Engineer: The target is a GIY-YIG domain-containing protein from Cyanophyceae: MTSGIYIMTNKSNGNRYVGYSENIEVSYAENIRQLKEGTFGKKFESLVRDFETFGENAFICGVLEVTANDSSLMEKRSKYWKDLIQSEYNQHSS

The starting antibody Fv is: VH: QVQLVQSGAEVKKPGASVKVSCKASGYTFANFAHHWVRQAPGQGLEWMGYILAKYGVIKYNEKFKGKATMTSDTSASTAYMELSSLRSDDTAVYYCARPAVHESDLSYWGQGTTVTVSS VL: DIVMTQSPSTLSASVGDRVTITCKASQSIDDDLAWYQQKPGKAPKLLISDATNLQSGVPSRFSGSGSGTEFTLTISSLQPDDFATYFCQQSWRTPYTFGQGTKLEIK

Predicted starting complex, target first:
């Protein structure tokens, strides 16, 4: 089980979501389950819409950085990766 | 060993364009952001932006949008910056630089390229 | 934009002196602060990352401290090789702004 920063990539358009978790494999599986069931958070409207449009097979998970299981550290490293990649699915306003 | 080698000095007239290159060696080019930093004569350092080829990301300092265009050629391990509509106040040394693994701070620097814009 | 303000702008000192250079951020940047040394005609050299992390090959007489908005670079016993210009840079938020620089001159 891997703790750290992960990325979901939509292979069809290149759009990305950056998240962090103490267990990346479990969190990714939970994200997919929620997207299939329509219970994924409404603030991620573009991700939800793209998942409905392109389907599960368009998405792939990768590990950006393995970290210690420390929520403060993971939040800081997540900010680093979100800012560096300018991940589209993490941008809610404007 | 990580190395960044920049193209040679350029002398240009106002209104011209210039394209500076930054050839990388000793690492996988696409995995690192390549930053551009300028330094006008006798002045401090100014961050211009970066290009990150692996993710297709280009981030500009807003001050240089429209002046600078950053591109790269991953197969040649080379980053480029083009300056358009040159003015005398574009006279500066232009550096390319790259961070270390998992860091934002610029550990590796090119030797700099002097661009002189004079009538 | 986050403004980085260095003080002093120029510092005159003798070999063997303890010198301190300060960098203030216009808002909190946590510990995302780097220090660079630059000699005339040369590219900057990274000395310290994340406010306190001394880079490989940098003499132990260099140290950094601070977090939030106020940071210092200290040279415990100045050597002839240390006469240069020093810059801080924040990497908390783009644009990754530099301080205006501190020129360290021989007295």
């Amino acid at each position: 089980m891997t703790s750290g920063i992960y990325i979901m990539t939509n292979k069809s358009n290149g759009n990305r979501y950056v998240g962090y978790s103490e267990n990346i494999e479990v969190s990714y599986a939970e994200n997919i389950r929620q997207l299939k069931e329509g219970t994924f958070g409404k603030k991620f409207e573009s991700l939800v819409r793209d998942f409905e449009t392109f389907g599960e097979n368009a998405f792939i998970c990768g590990v950006l950085e393995v970290t210690a299981n420390d929520s403060s550290l993971m939040e800081k490293r997540s900010k680093y990766w979100k800012d560096l990649i300018q991940s589209e699915y993490n941008q809610h306003s404007s | 060993q990580v190395q960044l080698v920049q193209s040679g000095a350029e002398v240009k007239k106002p209104g011209a364009s210039v394209k500076v290159s930054c050839k990388a060696s000793g690492y996988t080019f696409a995995n690192f952001a390549h930053h551009w930093v300028r330094q006008a004569p006798g002045q401090g350092l100014e961050w211009m932006g970066y290009i990150l080829a692996k993710y297709g990301v280009i981030k500009y300092n807003e001050k240089f949008k429209g002046k600078a265009t950053m591109t790269s050629d991953t197969s040649a391990s080379t980053a480029y910056m083009e300056l358009s509509s040159l003015r005398s106040d574009d006279t500066a040394v232009y550096y390319c630089a790259r961070p270390a693994v998992h860091e934002s701070d610029l550990s590796y620097w090119g030797q700099g390229t002097t661009v002189t814009v004079s009538s | 934009d986050i403004v980085m303000t260095q003080s002093p702008s120029t510092l005159s000192a003798s070999v063997g002196d303890r010198v301190t250079i300060t960098c203030k951020a216009s808002q909190s940047i946590d510990d995302d602060l780097a220090w660079y040394q630059q000699k005339p005609g040369k590219a900057p050299k990274l000395l310290i990352s994340d406010a306190t992390n001394l880079q490989s090959g940098v003499p132990s007489r260099f140290s950094g401290s601070g977090s939030g908005t106020e940071f210092t670079l200290t040279i415990s016993s100045l050597q002839p090789d240390d006469f240069a210009t020093y810059f801080c840079q924040q990497s908390w938020r783009t644009p990754y702004t530099f301080g205006q620089g501190t020129k360290l001159e021989i007295k």

Analyst: All structures and binding effects here are computed predictions, not laboratory measurements.

Engineer: Numbering each chain sequentially, light chain (LC) D30 forms a salt bridge with target K76. Is LC D30E deleterious to binding?

Analyst: No, it is predicted to be neutral, so the parent sequence stays. The longer glutamate makes no lasting contact, which suggests this bridge is dispensable.

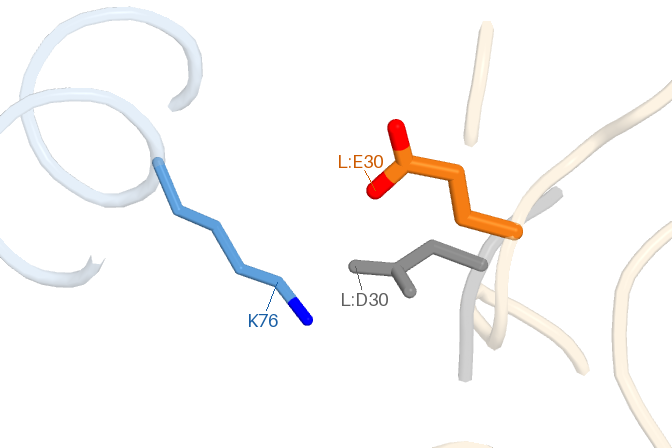
LC D30E, with the old side chain gray, the new one orange and target K76 blue. Only one of the repeated predictions is pictured each time, with dashes for its possible hydrogen bonds; the text follows the consensus of the predictions, so the two can differ.

Engineer: Heavy chain (HC) V57 rests against target I85 and Q86, HC K59 touches target Q86, and the HC E103 backbone hydrogen-bonds to target Y80. Does HC V57E+K59T+E103L bind better?

Analyst: No, predicted binding is far worse. No reliable pose emerges. A charge beside target I85 may be costly, but the three effects cannot be separated.

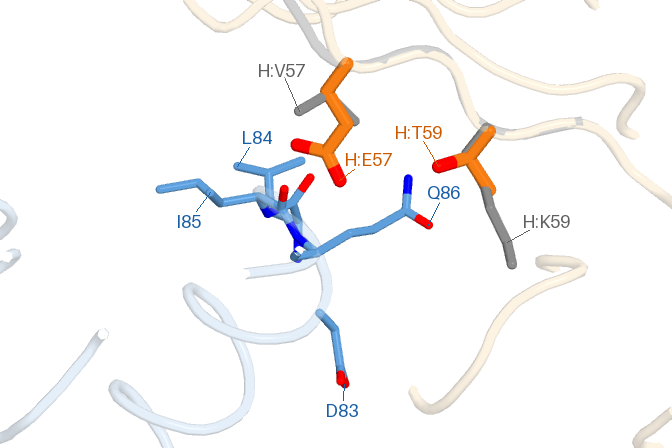
HC V57E+K59T overlaid on the parent pose, with target D83, L84, I85 and Q86.

Engineer: HC I58 only grazes target Q86. Is binding preserved, improved or reduced following HC I58T?

Analyst: Preserved, in the prediction, and the substitution is not kept. The threonine's backbone hydrogen-bonds to target Q86, apparently adding little.

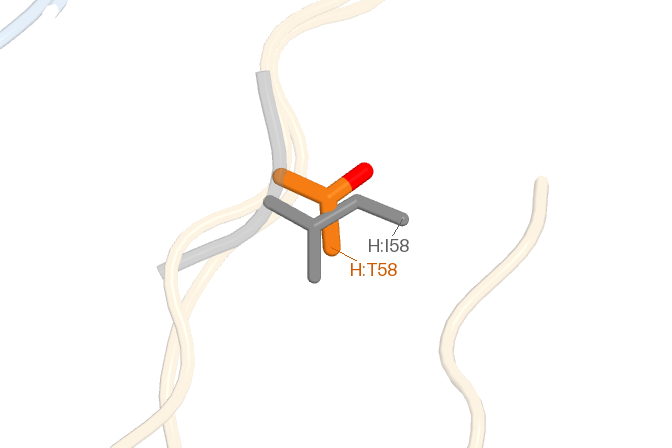
HC I58T, with no target residue near enough to draw.

Engineer: HC Y50 lies against target L84 and hydrogen-bonds to the target backbone at D83 and L84. HC H102 touches target E65, and the backbones of HC H102 and E103 bond to target R77 and Y80, respectively. Is HC Y50N+H102R+E103D deleterious?

Analyst: Yes, it is predicted to be severely so. The antibody has no dependable placement. Losing the tyrosine ring or bringing arginine near target R77 could contribute, though this step isolates neither.

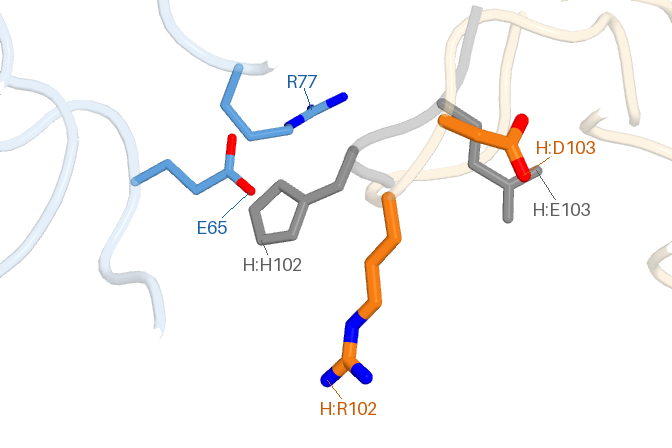
HC H102R+E103D overlaid on the parent pose, with target E65 and R77.

Engineer: HC L52 sits against target L84. Does HC L52N improve binding?

Analyst: No, modelled binding falls sharply, and the pose becomes uncertain. Polar asparagine is probably a poor partner for the target's leucine.

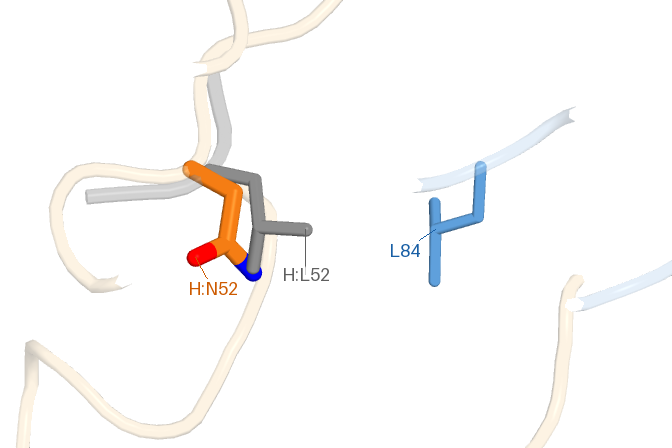
HC L52N overlaid on the parent pose, with target L84.

Engineer: HC P99, in CDR-H3, has no persistent target contact. Is binding preserved, improved or reduced following HC P99V?

Analyst: Greatly improved, by prediction, and this becomes the parent sequence. Valine merely brushes target Y80, but the loop's contacts shift. HC H102 gains a hydrogen bond to target E65, while HC S104 and the HC E103 backbone gain bonds to target R77. The HC H102 backbone releases that arginine, and LC D30 loses its bridge. Removing proline's constraint probably lets the loop settle better.

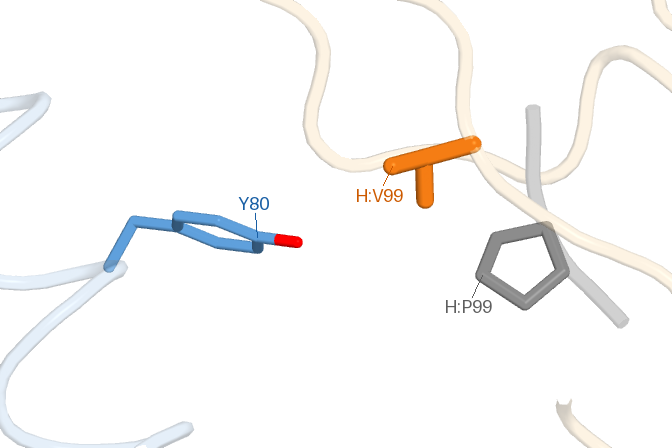
HC P99V beside target Y80.

Engineer: In this parent sequence, LC D50 forms a salt bridge with target K76. Is LC D50Q deleterious?

Analyst: Yes, the computed loss is large, with no trustworthy pose. Glutamine is polar but uncharged, so the negative charge here appears important.

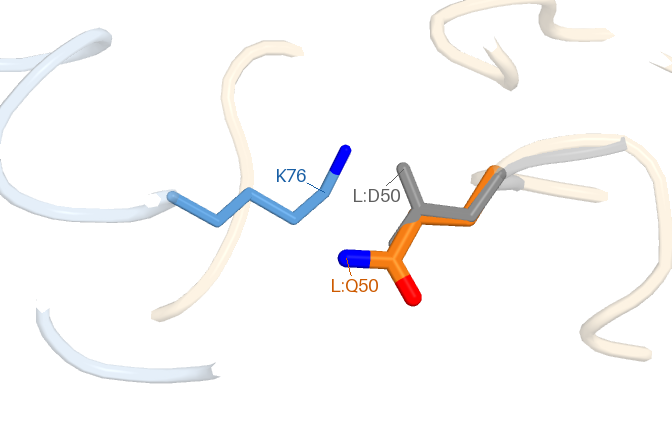
LC D50Q overlaid on the parent pose, with target K76.

Engineer: HC Y55 nestles against target I7, R16, L64 and I85, its backbone bonding to that arginine. HC H102 touches and hydrogen-bonds to target E65, and LC D32 pairs with target K76. Does HC Y55H+H102N with LC D32Y bind better?

Analyst: No, it is expected to bind far worse. HC H55 keeps the backbone bond but packs against only target L64 and I85. HC N102 holds target E65 and adds a bond to the target V66 backbone. LC Y32 trades the salt bridge for packing against target K76 and K79. Elsewhere, HC V57 loses target Q86, and LC Y96 loses a bond to target D83. The smaller ring at HC 55 is a plausible but unproven cause.

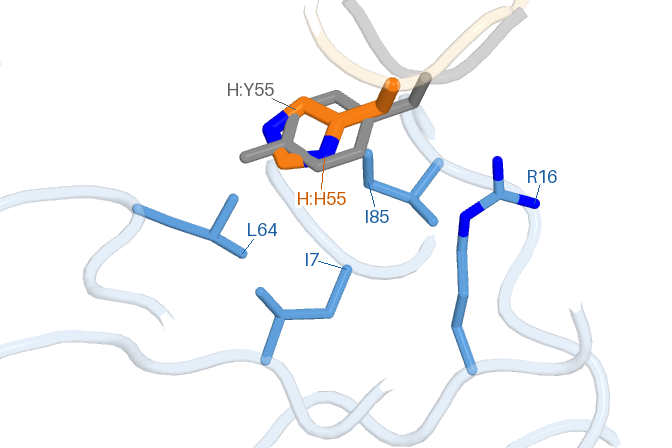
HC Y55H among target I7, R16, L64 and I85.

Engineer: HC L52 touches target L84, and HC S104 bonds to target R77 and touches target Y80. LC W92 meets target K79 through packing and a backbone hydrogen bond. How does binding fare following HC L52F+S104T with LC W92Y?

Analyst: It improves in the prediction, and all three enter the parent sequence. HC F52 reaches target W81 as well as L84, HC T104 keeps serine's contacts, and LC Y92 retains just the backbone bond. HC K59 loses target Q86, and LC Y96 loses its bond to target D83. Broader hydrophobic contact from phenylalanine may help, but no single substitution can take the credit.

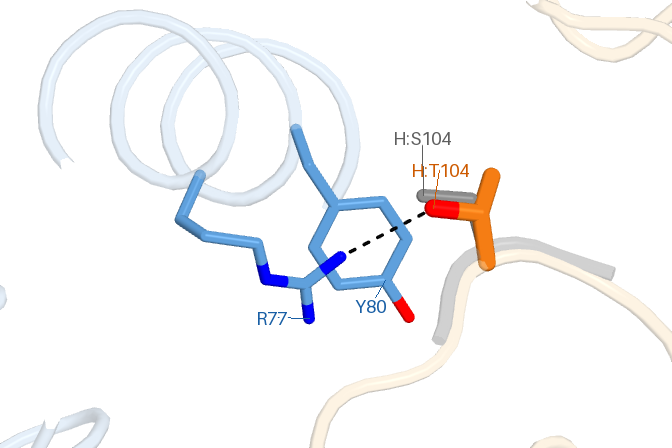
HC S104T beside target R77 and Y80.

Engineer: HC V99 scarcely contacts target Y80. Is the reversion HC V99P deleterious?

Analyst: Yes, predicted binding drops steeply. Proline makes no stable contact. HC H102 exchanges its bond to target E65 for the earlier backbone bond to target R77. Target W81 now meets HC Y55 and H102 instead of HC F52, and HC Y55 loses target I7. This supports the idea that HC 99 acts through loop shape.

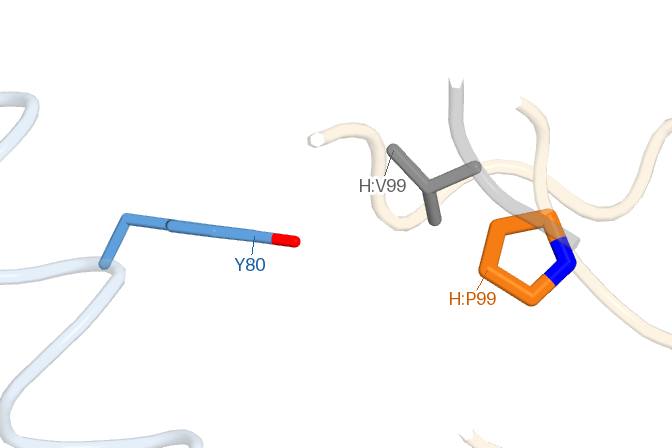
HC V99P beside target Y80.

Engineer: LC D32 forms a salt bridge with target K76. Does LC D32W make the antibody bind better?

Analyst: Yes, modelled binding goes up, and the substitution is carried forward. Tryptophan spreads across target K76, K79 and Y80, while LC D50 gains packing against target K76, and LC Y92 against target K79. Covering the tyrosine and the lysines' hydrocarbon stems probably outweighs one bridge, especially as LC D31 and D50 still supply charge.

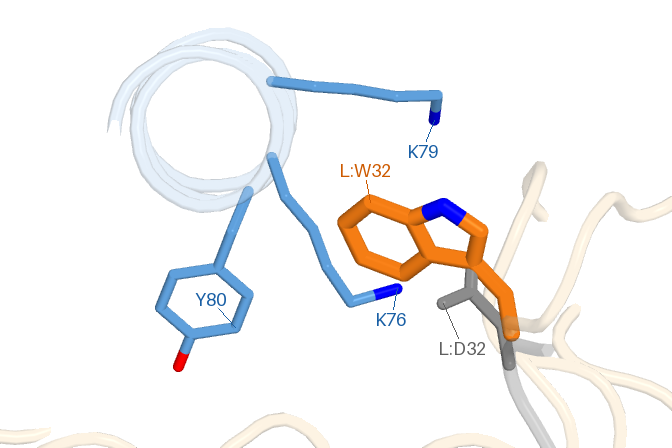
LC D32W with target K76, K79 and Y80.

Engineer: HC Y50 still touches target L84 and bonds to the target backbone at D83 and L84. Is binding preserved, improved or reduced following HC Y50F?

Analyst: Reduced, according to the prediction. Phenylalanine keeps the packing but lacks the hydroxyl, so the lost hydrogen bonds likely explain the decline.

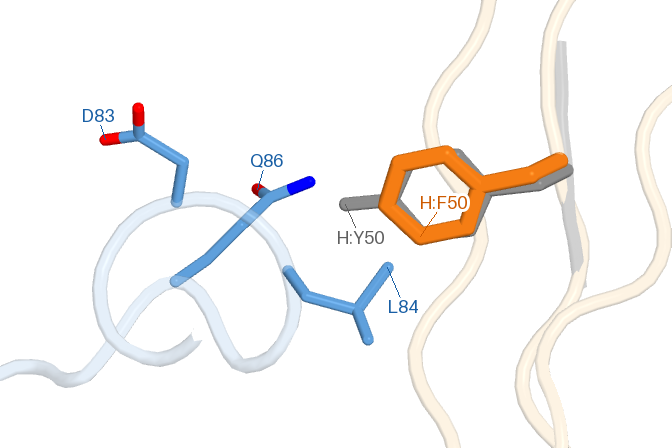
HC Y50F with target D83, L84 and Q86.

Engineer: HC T104 hydrogen-bonds to target R77. Is HC T104Y deleterious?

Analyst: No, it is computed to be about neutral, and threonine stays. Tyrosine gives up the bond and lies against target K76, R77 and Y80, while LC D50 loses its packing against that lysine. The gains and losses seem to cancel.

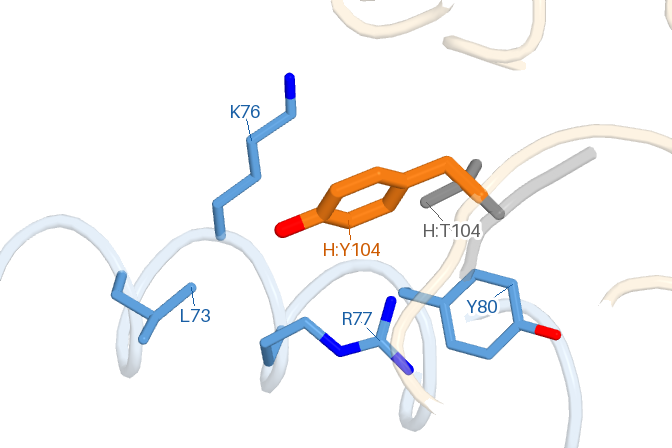
HC T104Y with target L73, K76, R77 and Y80.

Engineer: The HC E103 backbone bonds to target R77, LC D31 pairs with target K76, and LC Y92 has packing and a backbone bond with target K79. Does HC E103R with LC D31G+Y92F bind better?

Analyst: No, predicted binding is far worse, without a credible pose. Removing two acids and adding arginine probably suits this basic helix poorly, though the individual effects are unresolved.

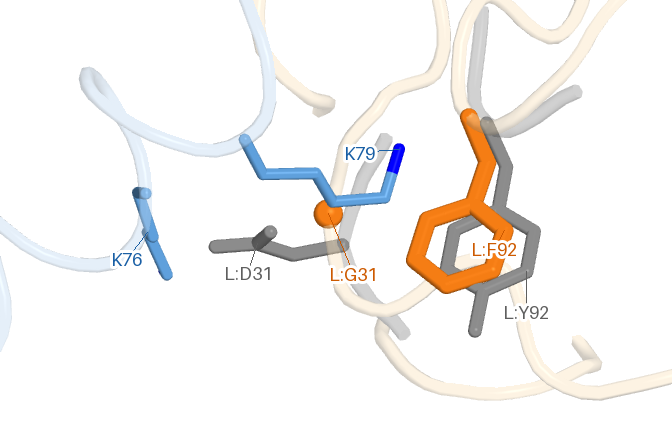
LC D31G+Y92F overlaid on the parent pose, with target K76 and K79.

Engineer: Returning to HC T104 and its bond to target R77, is binding preserved, improved or reduced following HC T104D?

Analyst: Greatly reduced, as modelled. Aspartate touches target Y80, but both this position and the HC E103 backbone lose their bonds to target R77. Serine, threonine and tyrosine are all accommodated here, so the cost may lie in partly burying an unpaired charge.

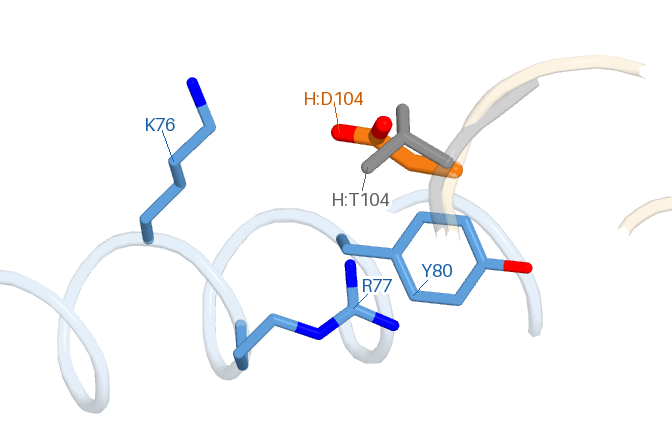
HC T104D with target K76, R77 and Y80.

Engineer: Which design comes out best overall?

Analyst: HC L52F+P99V+S104T with LC D32W+W92Y, which has a confidently modelled interface and is predicted to bind far better than the start: VH: QVQLVQSGAEVKKPGASVKVSCKASGYTFANFAHHWVRQAPGQGLEWMGYIFAKYGVIKYNEKFKGKATMTSDTSASTAYMELSSLRSDDTAVYYCARVAVHETDLSYWGQGTTVTVSS VL: DIVMTQSPSTLSASVGDRVTITCKASQSIDDWLAWYQQKPGKAPKLLISDATNLQSGVPSRFSGSGSGTEFTLTISSLQPDDFATYFCQQSYRTPYTFGQGTKLEIK

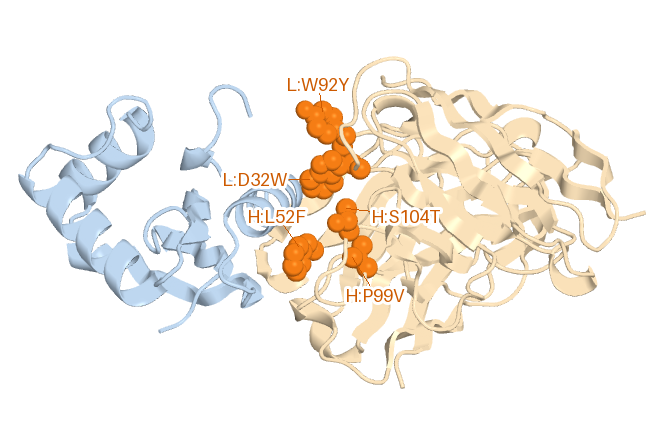
The final complex, with the target pale blue, the binder pale orange and the substituted side chains as orange spheres.

Engineer: What does this target want from a binder?

Analyst: The predictions favor hydrophobic coverage from CDR-H2 around target W81, L84 and I85: HC Y50 with its hydroxyl, a nonpolar residue such as phenylalanine at HC 52, and probably HC Y55 and V57. In CDR-H3, they favor valine at HC 99, which seems to position HC H102 at target E65 and HC E103 and T104 at target R77. Around target K76, K79 and Y80, they favor tryptophan at LC 32 alongside an acid at LC 50, with LC D31 supplying another bridge.

They disfavor proline at HC 99, asparagine at HC 52, aspartate at HC 104, and removal of either the HC Y50 hydroxyl or the LC D50 charge.